A leucine on a β-strand of cytidine deaminase anchored the modelled binding site, a nonpolar patch bordered by acidic loops and a histidine-bearing helix. A helical minibinder was varied against this surface. All structures, and all judgements of whether binding rose, fell or held, were computed rather than measured.

Target sequence: MHMPGQASGTSSETGNSQPGTMPGGVAEHVWENLREQARQAMQNAYAPYSDYPVGVAALVDDGRVITGCNVENASYGLGLCAECGLVSQLAATGGGKLVAFSCCDGEGKKLVPCGRCRQLLYEFGGPDLLLDMPSGIQPLSVVLPEAFGPDHLETTTTQPQP

Starting binder: GNKSSSEESIRRLEDSFENIYRDFKEGKLSTETALDTMEFLFQIYVKRDPEVEKEFLELYKEYVARVLQ

Structure prediction before any mutation:
Amino acid sequence: MHMPGQASGTSSETGNSQPGTMPGGVAEHVWENLREQARQAMQNAYAPYSDYPVGVAALVDDGRVITGCNVENASYGLGLCAECGLVSQLAATGGGKLVAFSCCDGEGKKLVPCGRCRQLLYEFGGPDLLLDMPSGIQPLSVVLPEAFGPDHLETTTTQPQP
Amino acid sequence: GNKSSSEESIRRLEDSFENIYRDFKEGKLSTETALDTMEFLFQIYVKRDPEVEKEFLELYKEYVARVLQ
């Protein structure tokens, strides 16, 4: 029929072919691997009360990927979020610093971590930890802004040392 | 930083690359994932301790060459 097709030579503006580009935005296979491992971990979740399984995966600065999943309890105060399991495993297996993190639900869709879980991640990854957010890869400092942290409370509540 | 901290960072990156390379050799990581992960960690380490960037770059080049071999 008509086959003049739109020129296929138009490259998308997503192609950055140079090595050494910014982490997270161009390291596509790191994120694909984390998402897959988070999905695998999610399948081990114990979520009979909410029917809402969650899986998480993170890259540690020593090259390991560690994972976690939520573990519910009939007593709601005793439930463990997926991030809790992940940071407990990090400590139990030698520590290290989290540098990249991905989280998914039972359908494999990316999740926005809740505020409590963001604080857990902040403790072990710091402000530069990269999060696989539905809105794109973002550092934790953007997702958990400076409005709440020990330095902020110290500035407003403690007297300076003379 | 200080020399003791920088030497530890160099060793930690080397150990990290060795872990990634071993996983690659065992078929646990694709070529693309191994290379992307090494680049990701290289950039993080340089950001944390730019004074030893040359040492980090030498390690990165060595391990990239091993993966591509």

The first variant changed binder phenylalanine 40 to tyrosine. The phenylalanine projected from the second helix into a pocket formed by target Ala27, Val30, Trp31, Leu59, Val99, Ala100 and Leu130. The predicted verdict on binding was much worse. No reliable pose emerged, perhaps because the added hydroxyl was costly to bury among nonpolar side chains.

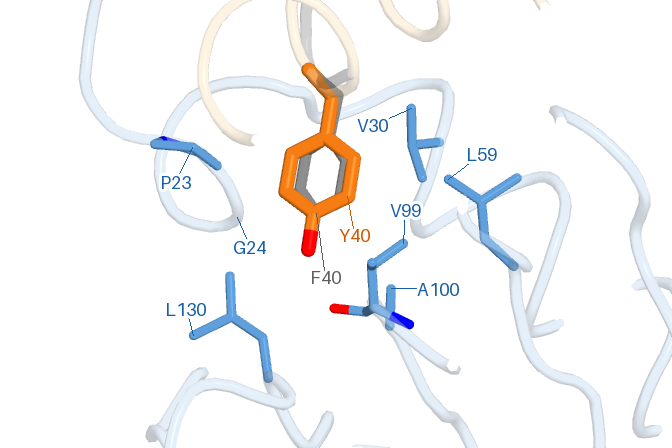
Phenylalanine 40 (gray) to tyrosine (orange), overlaid on the earlier pose, with target residues including Leu59, Val99 and Leu130 in blue. The close-ups each come from a single predicted structure, whose polar contacts are dashed; the text follows the consensus of the predictions, so the two can differ.

Changing binder arginine 48 to isoleucine replaced a residue that formed a salt bridge with target Asp61 but lay near the like charge of Lys97. This variant was predicted to be a far weaker binder than the start. Isoleucine found no lasting partner, the pose moved, and binder Phe40 lost target Trp31. A long, charged side chain apparently suited this polar rim better.

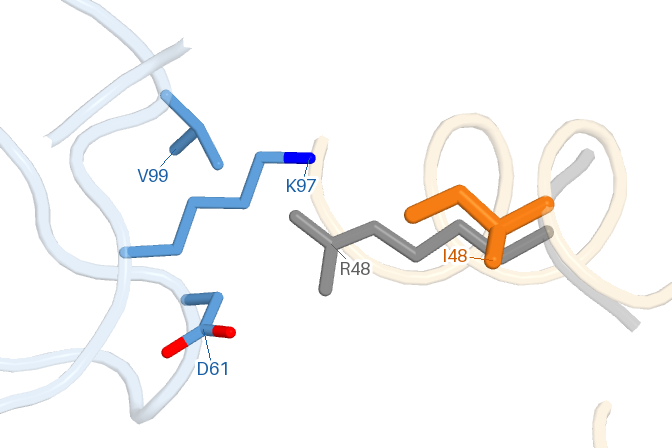
Arginine 48 to isoleucine, beside target Asp61, Lys97 and Val99.

Binder leucine 41, which only grazed target Leu59, Val99 and their neighbours, was changed to arginine. Computed target engagement fell sharply, and the binder could not be placed with confidence. There was probably little room for a large cation beside the nonpolar patch.

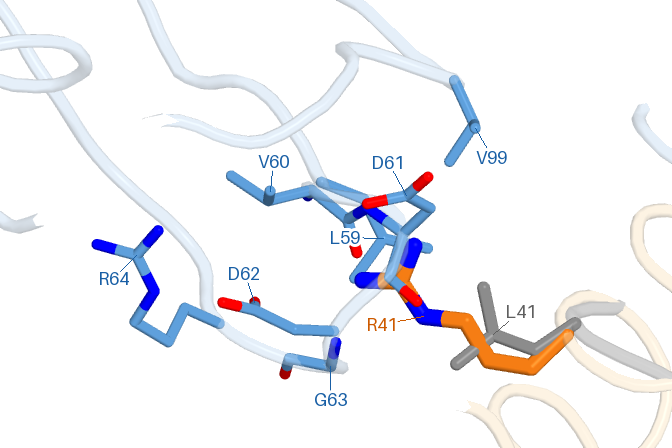
Leucine 41 to arginine, overlaid on the earlier pose near target Leu59, Asp61 and Val99.

One helical turn along, binder isoleucine 44, which rested on target Val99, was changed to tyrosine. The computed verdict was improved binding, and the substitution was carried forward. Tyrosine still lay against Val99, but the pose shifted and binder Arg48 lost its salt bridge to target Asp61. The broad ring may have favored a better seating of the helix.

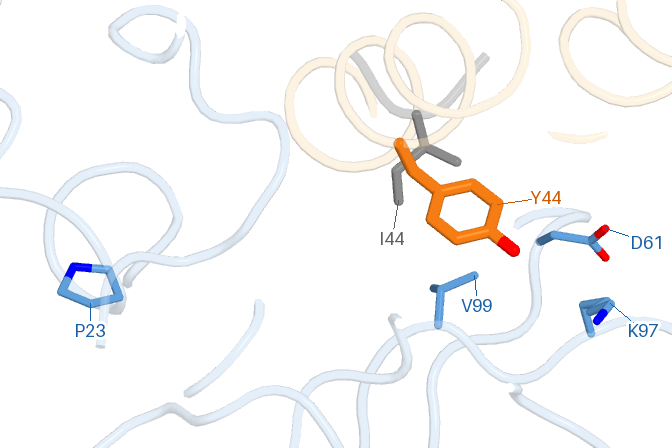
Isoleucine 44 to tyrosine, with target Asp61, Lys97 and Val99.

The substitution of binder tyrosine 45 to glutamine replaced a ring that leaned on target Asp61 and hydrogen-bonded to its backbone. As a variant of the best design so far, it was predicted to bind far more weakly. Glutamine scarcely reached Asp61. The binder shifted and gained contacts elsewhere, but its Arg12, Asn19 and Ile20 lost their holds on target Asp61, Asp62 and Gly63, suggesting that the tyrosine had braced it against this loop.

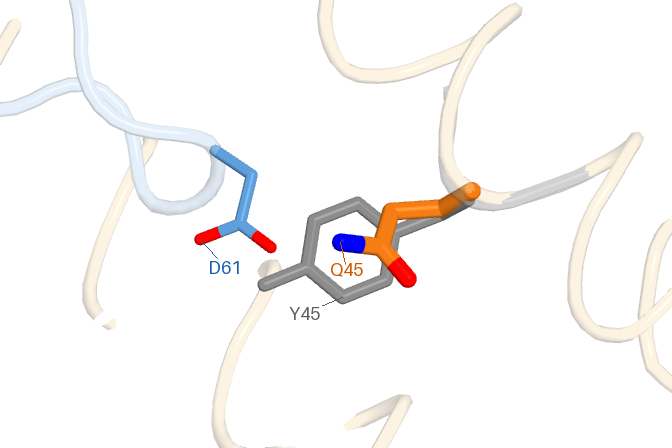
Tyrosine 45 to glutamine beside target Asp61, with the old binder overlaid on the new pose.

The next variant combined binder arginine 12 to lysine, leucine 41 to glutamine and glutamine 43 to threonine. In the best design so far, Arg12 paired with target Asp61, Leu41 touched target Leu59, and Gln43 had no regular partner. Modelled engagement was reduced. Gln41 kept the Leu59 contact and hydrogen-bonded to the backbone of target Val60 and Asp61, while Lys12 lost the salt bridge. The new bonds may not have repaid that loss and the cost of burying an amide.

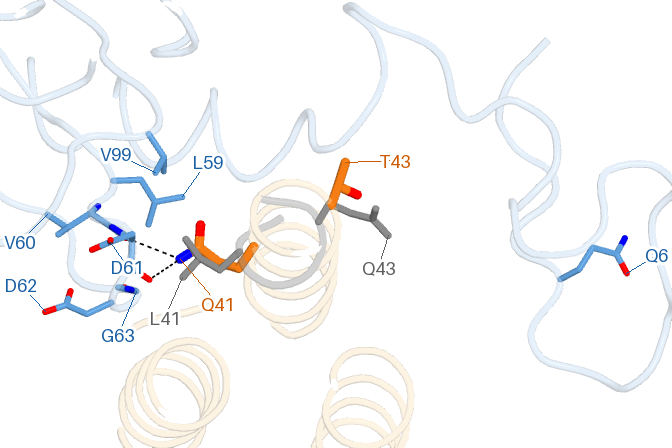
Leucine 41 to glutamine and glutamine 43 to threonine, with target Leu59, Val60 and Asp61.

Binder leucine 41 to alanine, glutamine 43 to glutamate and tyrosine 44 to leucine together altered the side chains covering target Leu59 and Val99, along with a free neighbour. The predicted verdict was much poorer binding, with no dependable pose. Lost nonpolar bulk was a plausible cause, although no single substitution could be blamed.

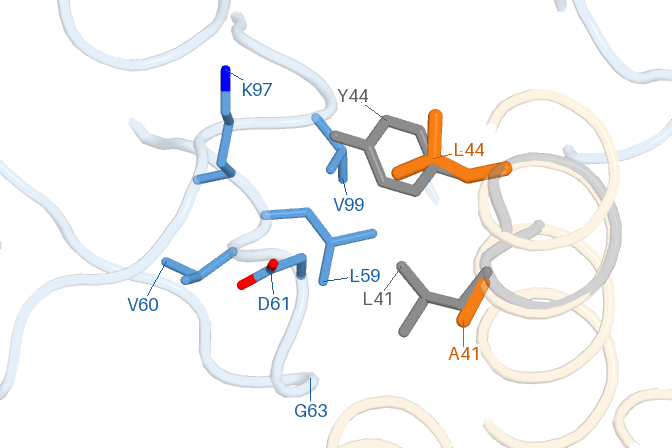
Leucine 41 to alanine and tyrosine 44 to leucine, overlaid on the earlier pose near target Leu59 and Val99.

Arginine 12 to glutamine, made alone, neutralized the residue in the binder's first helix that paired with target Asp61. The variant was expected to be a weaker binder than the best design so far. Glutamine made no persistent contact and the pose moved, implying that the salt bridge had helped to secure this helix.

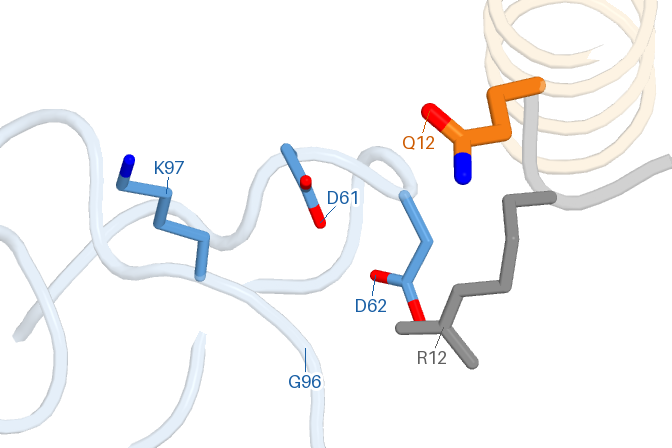
Arginine 12 to glutamine, near target Asp61, Asp62 and Lys97.

Binder lysine 47, the salt-bridge partner of target Asp128, was changed to arginine. Predicted engagement was comparable to that of the best design so far, and lysine was retained. Arginine did not maintain the bridge, so this ion pair probably contributed little, as is common where water competes for both charges.

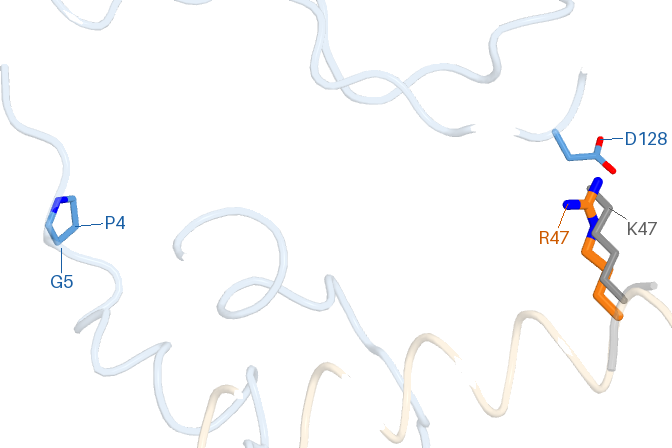
Lysine 47 to arginine, with target Pro4, Gly5 and Asp128.

Another variant joined binder aspartate 36 to asparagine, glutamine 43 to asparagine and tyrosine 44 to methionine. Asp36 had nestled against target Ala27 and His29, hydrogen-bonding to both the backbone and side chain of the histidine; Gln43 was free, and Tyr44 covered target Val99. Binding was computed to worsen greatly, and no trustworthy pose was found. Losing the carboxylate, the ring or both could have been responsible.

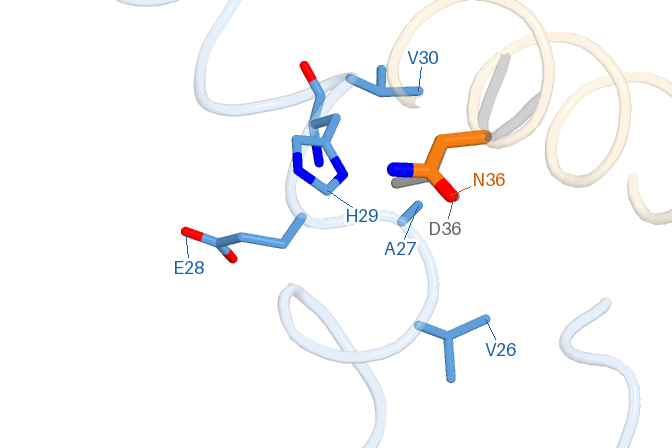
Aspartate 36 to asparagine, overlaid on the earlier pose near target Ala27, Glu28 and His29.

The same partner of target His29 was then replaced on its own, binder aspartate 36 to tyrosine. This made a much weaker predicted binder. The ring lay against target Pro4, Val26 and His29 in a shifted pose, without the aspartate's hydrogen bonds. Backbone NH groups at the start of a helix welcome a compact, negatively charged acceptor, and extra packing seemed a poor substitute.

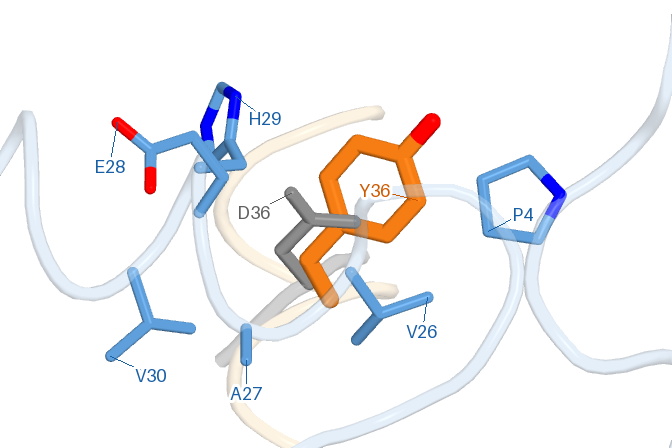
Aspartate 36 to tyrosine, with target Pro4, Val26 and His29.

Binder leucine 41 to valine shortened the side chain that met target Leu59. The modelled effect on engagement was a large reduction, leaving the binder without a well-defined placement. Nonpolar character alone was evidently insufficient: leucine's reach, or its greater preference for a helix, probably mattered too.

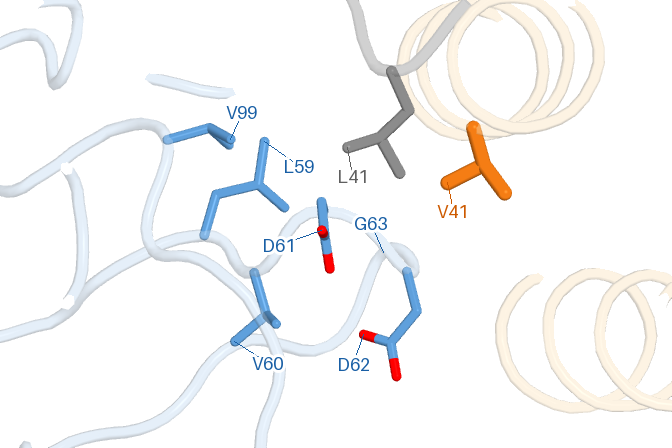
Leucine 41 to valine, near target Leu59, Gly63 and Val99.

Binder arginine 12 to lysine, asparagine 19 to alanine and aspartate 36 to serine changed the respective partners of target Asp61, the Asp62 backbone and His29. The verdict on predicted binding was far worse. The pose moved, Lys12 and Ala19 made no stable contacts, and Ser36 touched target Val26 and His29 without hydrogen bonding. Releasing polar anchors on both sides of the patch likely explained the decline.

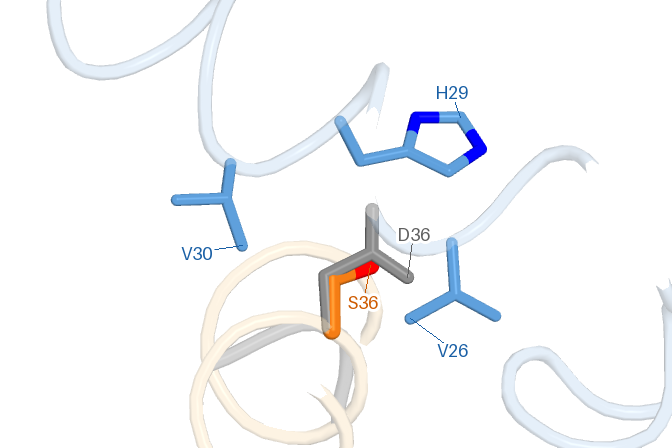
Aspartate 36 to serine near target Val26, His29 and Val30, with the old binder overlaid on the new pose.

Binder arginine 12 to lysine was also combined with glutamate 32 to aspartate and aspartate 36 to proline. The arginine had bridged to target Asp61, and both acids had contacted target His29. The variant was modelled as a weaker binder than the best design so far. In the altered pose Lys12 was disengaged, Asp32 only brushed His29, and Pro36 touched it without hydrogen bonds. Lost polar interactions were again a likely cause.

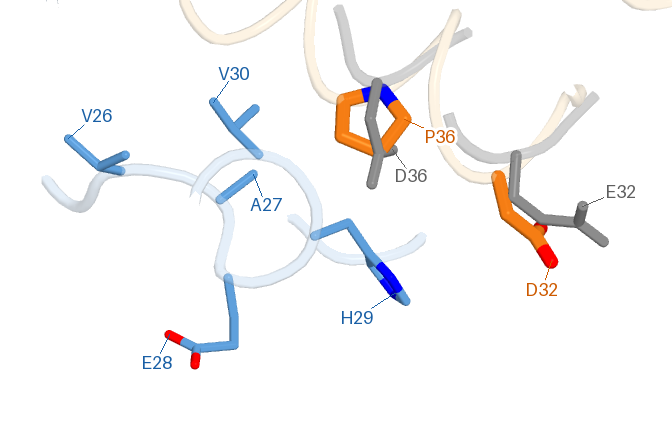
Aspartate 36 to proline and glutamate 32 to aspartate, with target Ala27, Glu28 and His29.

Serine 16 to alanine, glutamate 39 to tryptophan and lysine 61 to arginine placed a substitution in each binder helix. Ser16 had rested on target Asp62, Glu39 had skimmed target Val26, and Lys61 had no settled contact. Computed engagement improved, and all three were carried forward. The contacts were essentially unchanged, even for the bulky tryptophan, and did not explain the gain.

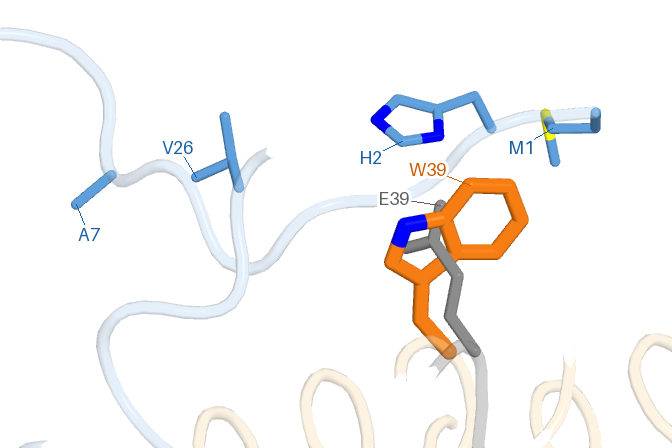
Glutamate 39 to tryptophan, with target Met1, His2, Ala7 and Val26.

On this new background came binder glutamate 32 to threonine, tyrosine 45 to arginine and arginine 61 to valine. Glu32 had touched target His29, Tyr45 had bonded to the backbone of target Asp61, and binder Arg61 was unengaged. The predicted verdict was a large loss of binding. Thr32 still met His29, and Arg45 exchanged the backbone bond for a salt bridge to Asp61. Like the earlier glutamine at position 45, this suggested a need for tyrosine, though here its effect was not isolated.

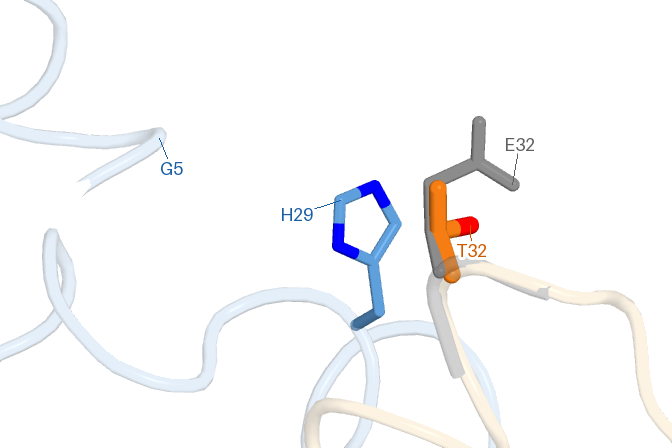
Glutamate 32 to threonine, beside target Gly5 and His29.

Binder tryptophan 39 to methionine, phenylalanine 40 to valine and leucine 57 to glutamine were made together. Trp39 had lightly touched target Val26, Phe40 had filled the nonpolar pocket, and Leu57 had no consistent target partner. The variant was predicted to bind about as well as the best design so far and was not adopted. Val40 only skirted the pocket, but binder Met39, Leu41 and Tyr44 gained contacts with target Ala27, Val99 and Asp61, respectively, which may have compensated.

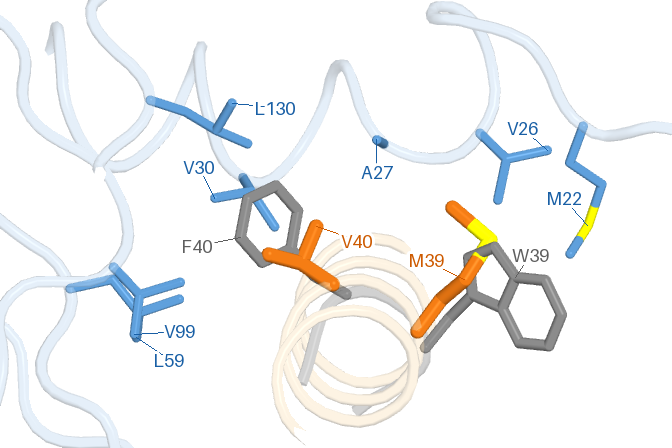
Phenylalanine 40 to valine and tryptophan 39 to methionine, with target Ala27, Val30, Leu59 and Val99.

A further variant carried binder glutamate 32 to aspartate, arginine 61 to proline and valine 64 to threonine. Glu32 had lain against target His29, Arg61 was free, and Val64 had just reached target Met3. Expected engagement dropped steeply. Asp32 kept its contact and neither Pro61 nor Thr64 held the target, while binder Phe40 and Lys47 lost target Trp31 and Asp128. Proline may have disturbed the third helix and, through it, the binding face.

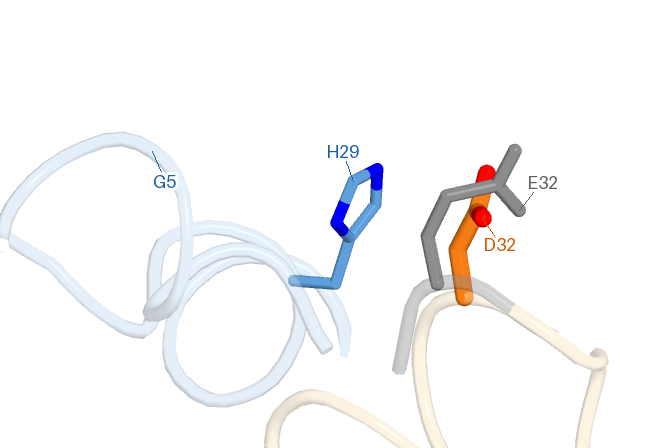
Glutamate 32 to aspartate, beside target Gly5 and His29.

The best design overall carried isoleucine 44 to tyrosine, serine 16 to alanine, glutamate 39 to tryptophan and lysine 61 to arginine. It was predicted to bind better than the start, through a confidently modelled interface.

Final binder: GNKSSSEESIRRLEDAFENIYRDFKEGKLSTETALDTMWFLFQYYVKRDPEVEKEFLELYREYVARVLQ

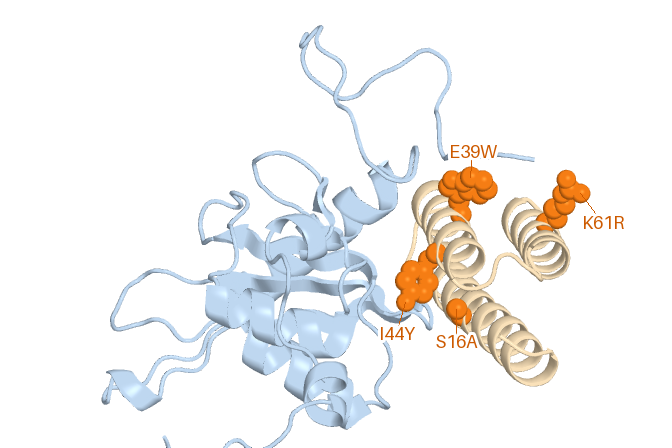
The final complex, with the target pale blue, the binder pale orange and the side chains that differ from the start as orange spheres.

The predictions favored a binder whose second helix covered the target's Leu59 and Val99 with leucine at position 41, tyrosine at 44 and a nonpolar residue at 40, where phenylalanine served and valine was tolerated alongside other substitutions. Around this core they favored precise polar anchors: binder Asp36 against target His29, and binder Tyr45 and Arg12 against the backbone and charge of target Asp61. Arginine was preferred to isoleucine at binder position 48, whereas the salt bridge from position 47 appeared dispensable. They argued against a hydroxyl on the ring at 40, a charged or shortened side chain at 41, trading the hydrogen bonds at 36 for bulk and, less certainly, proline within the supporting third helix.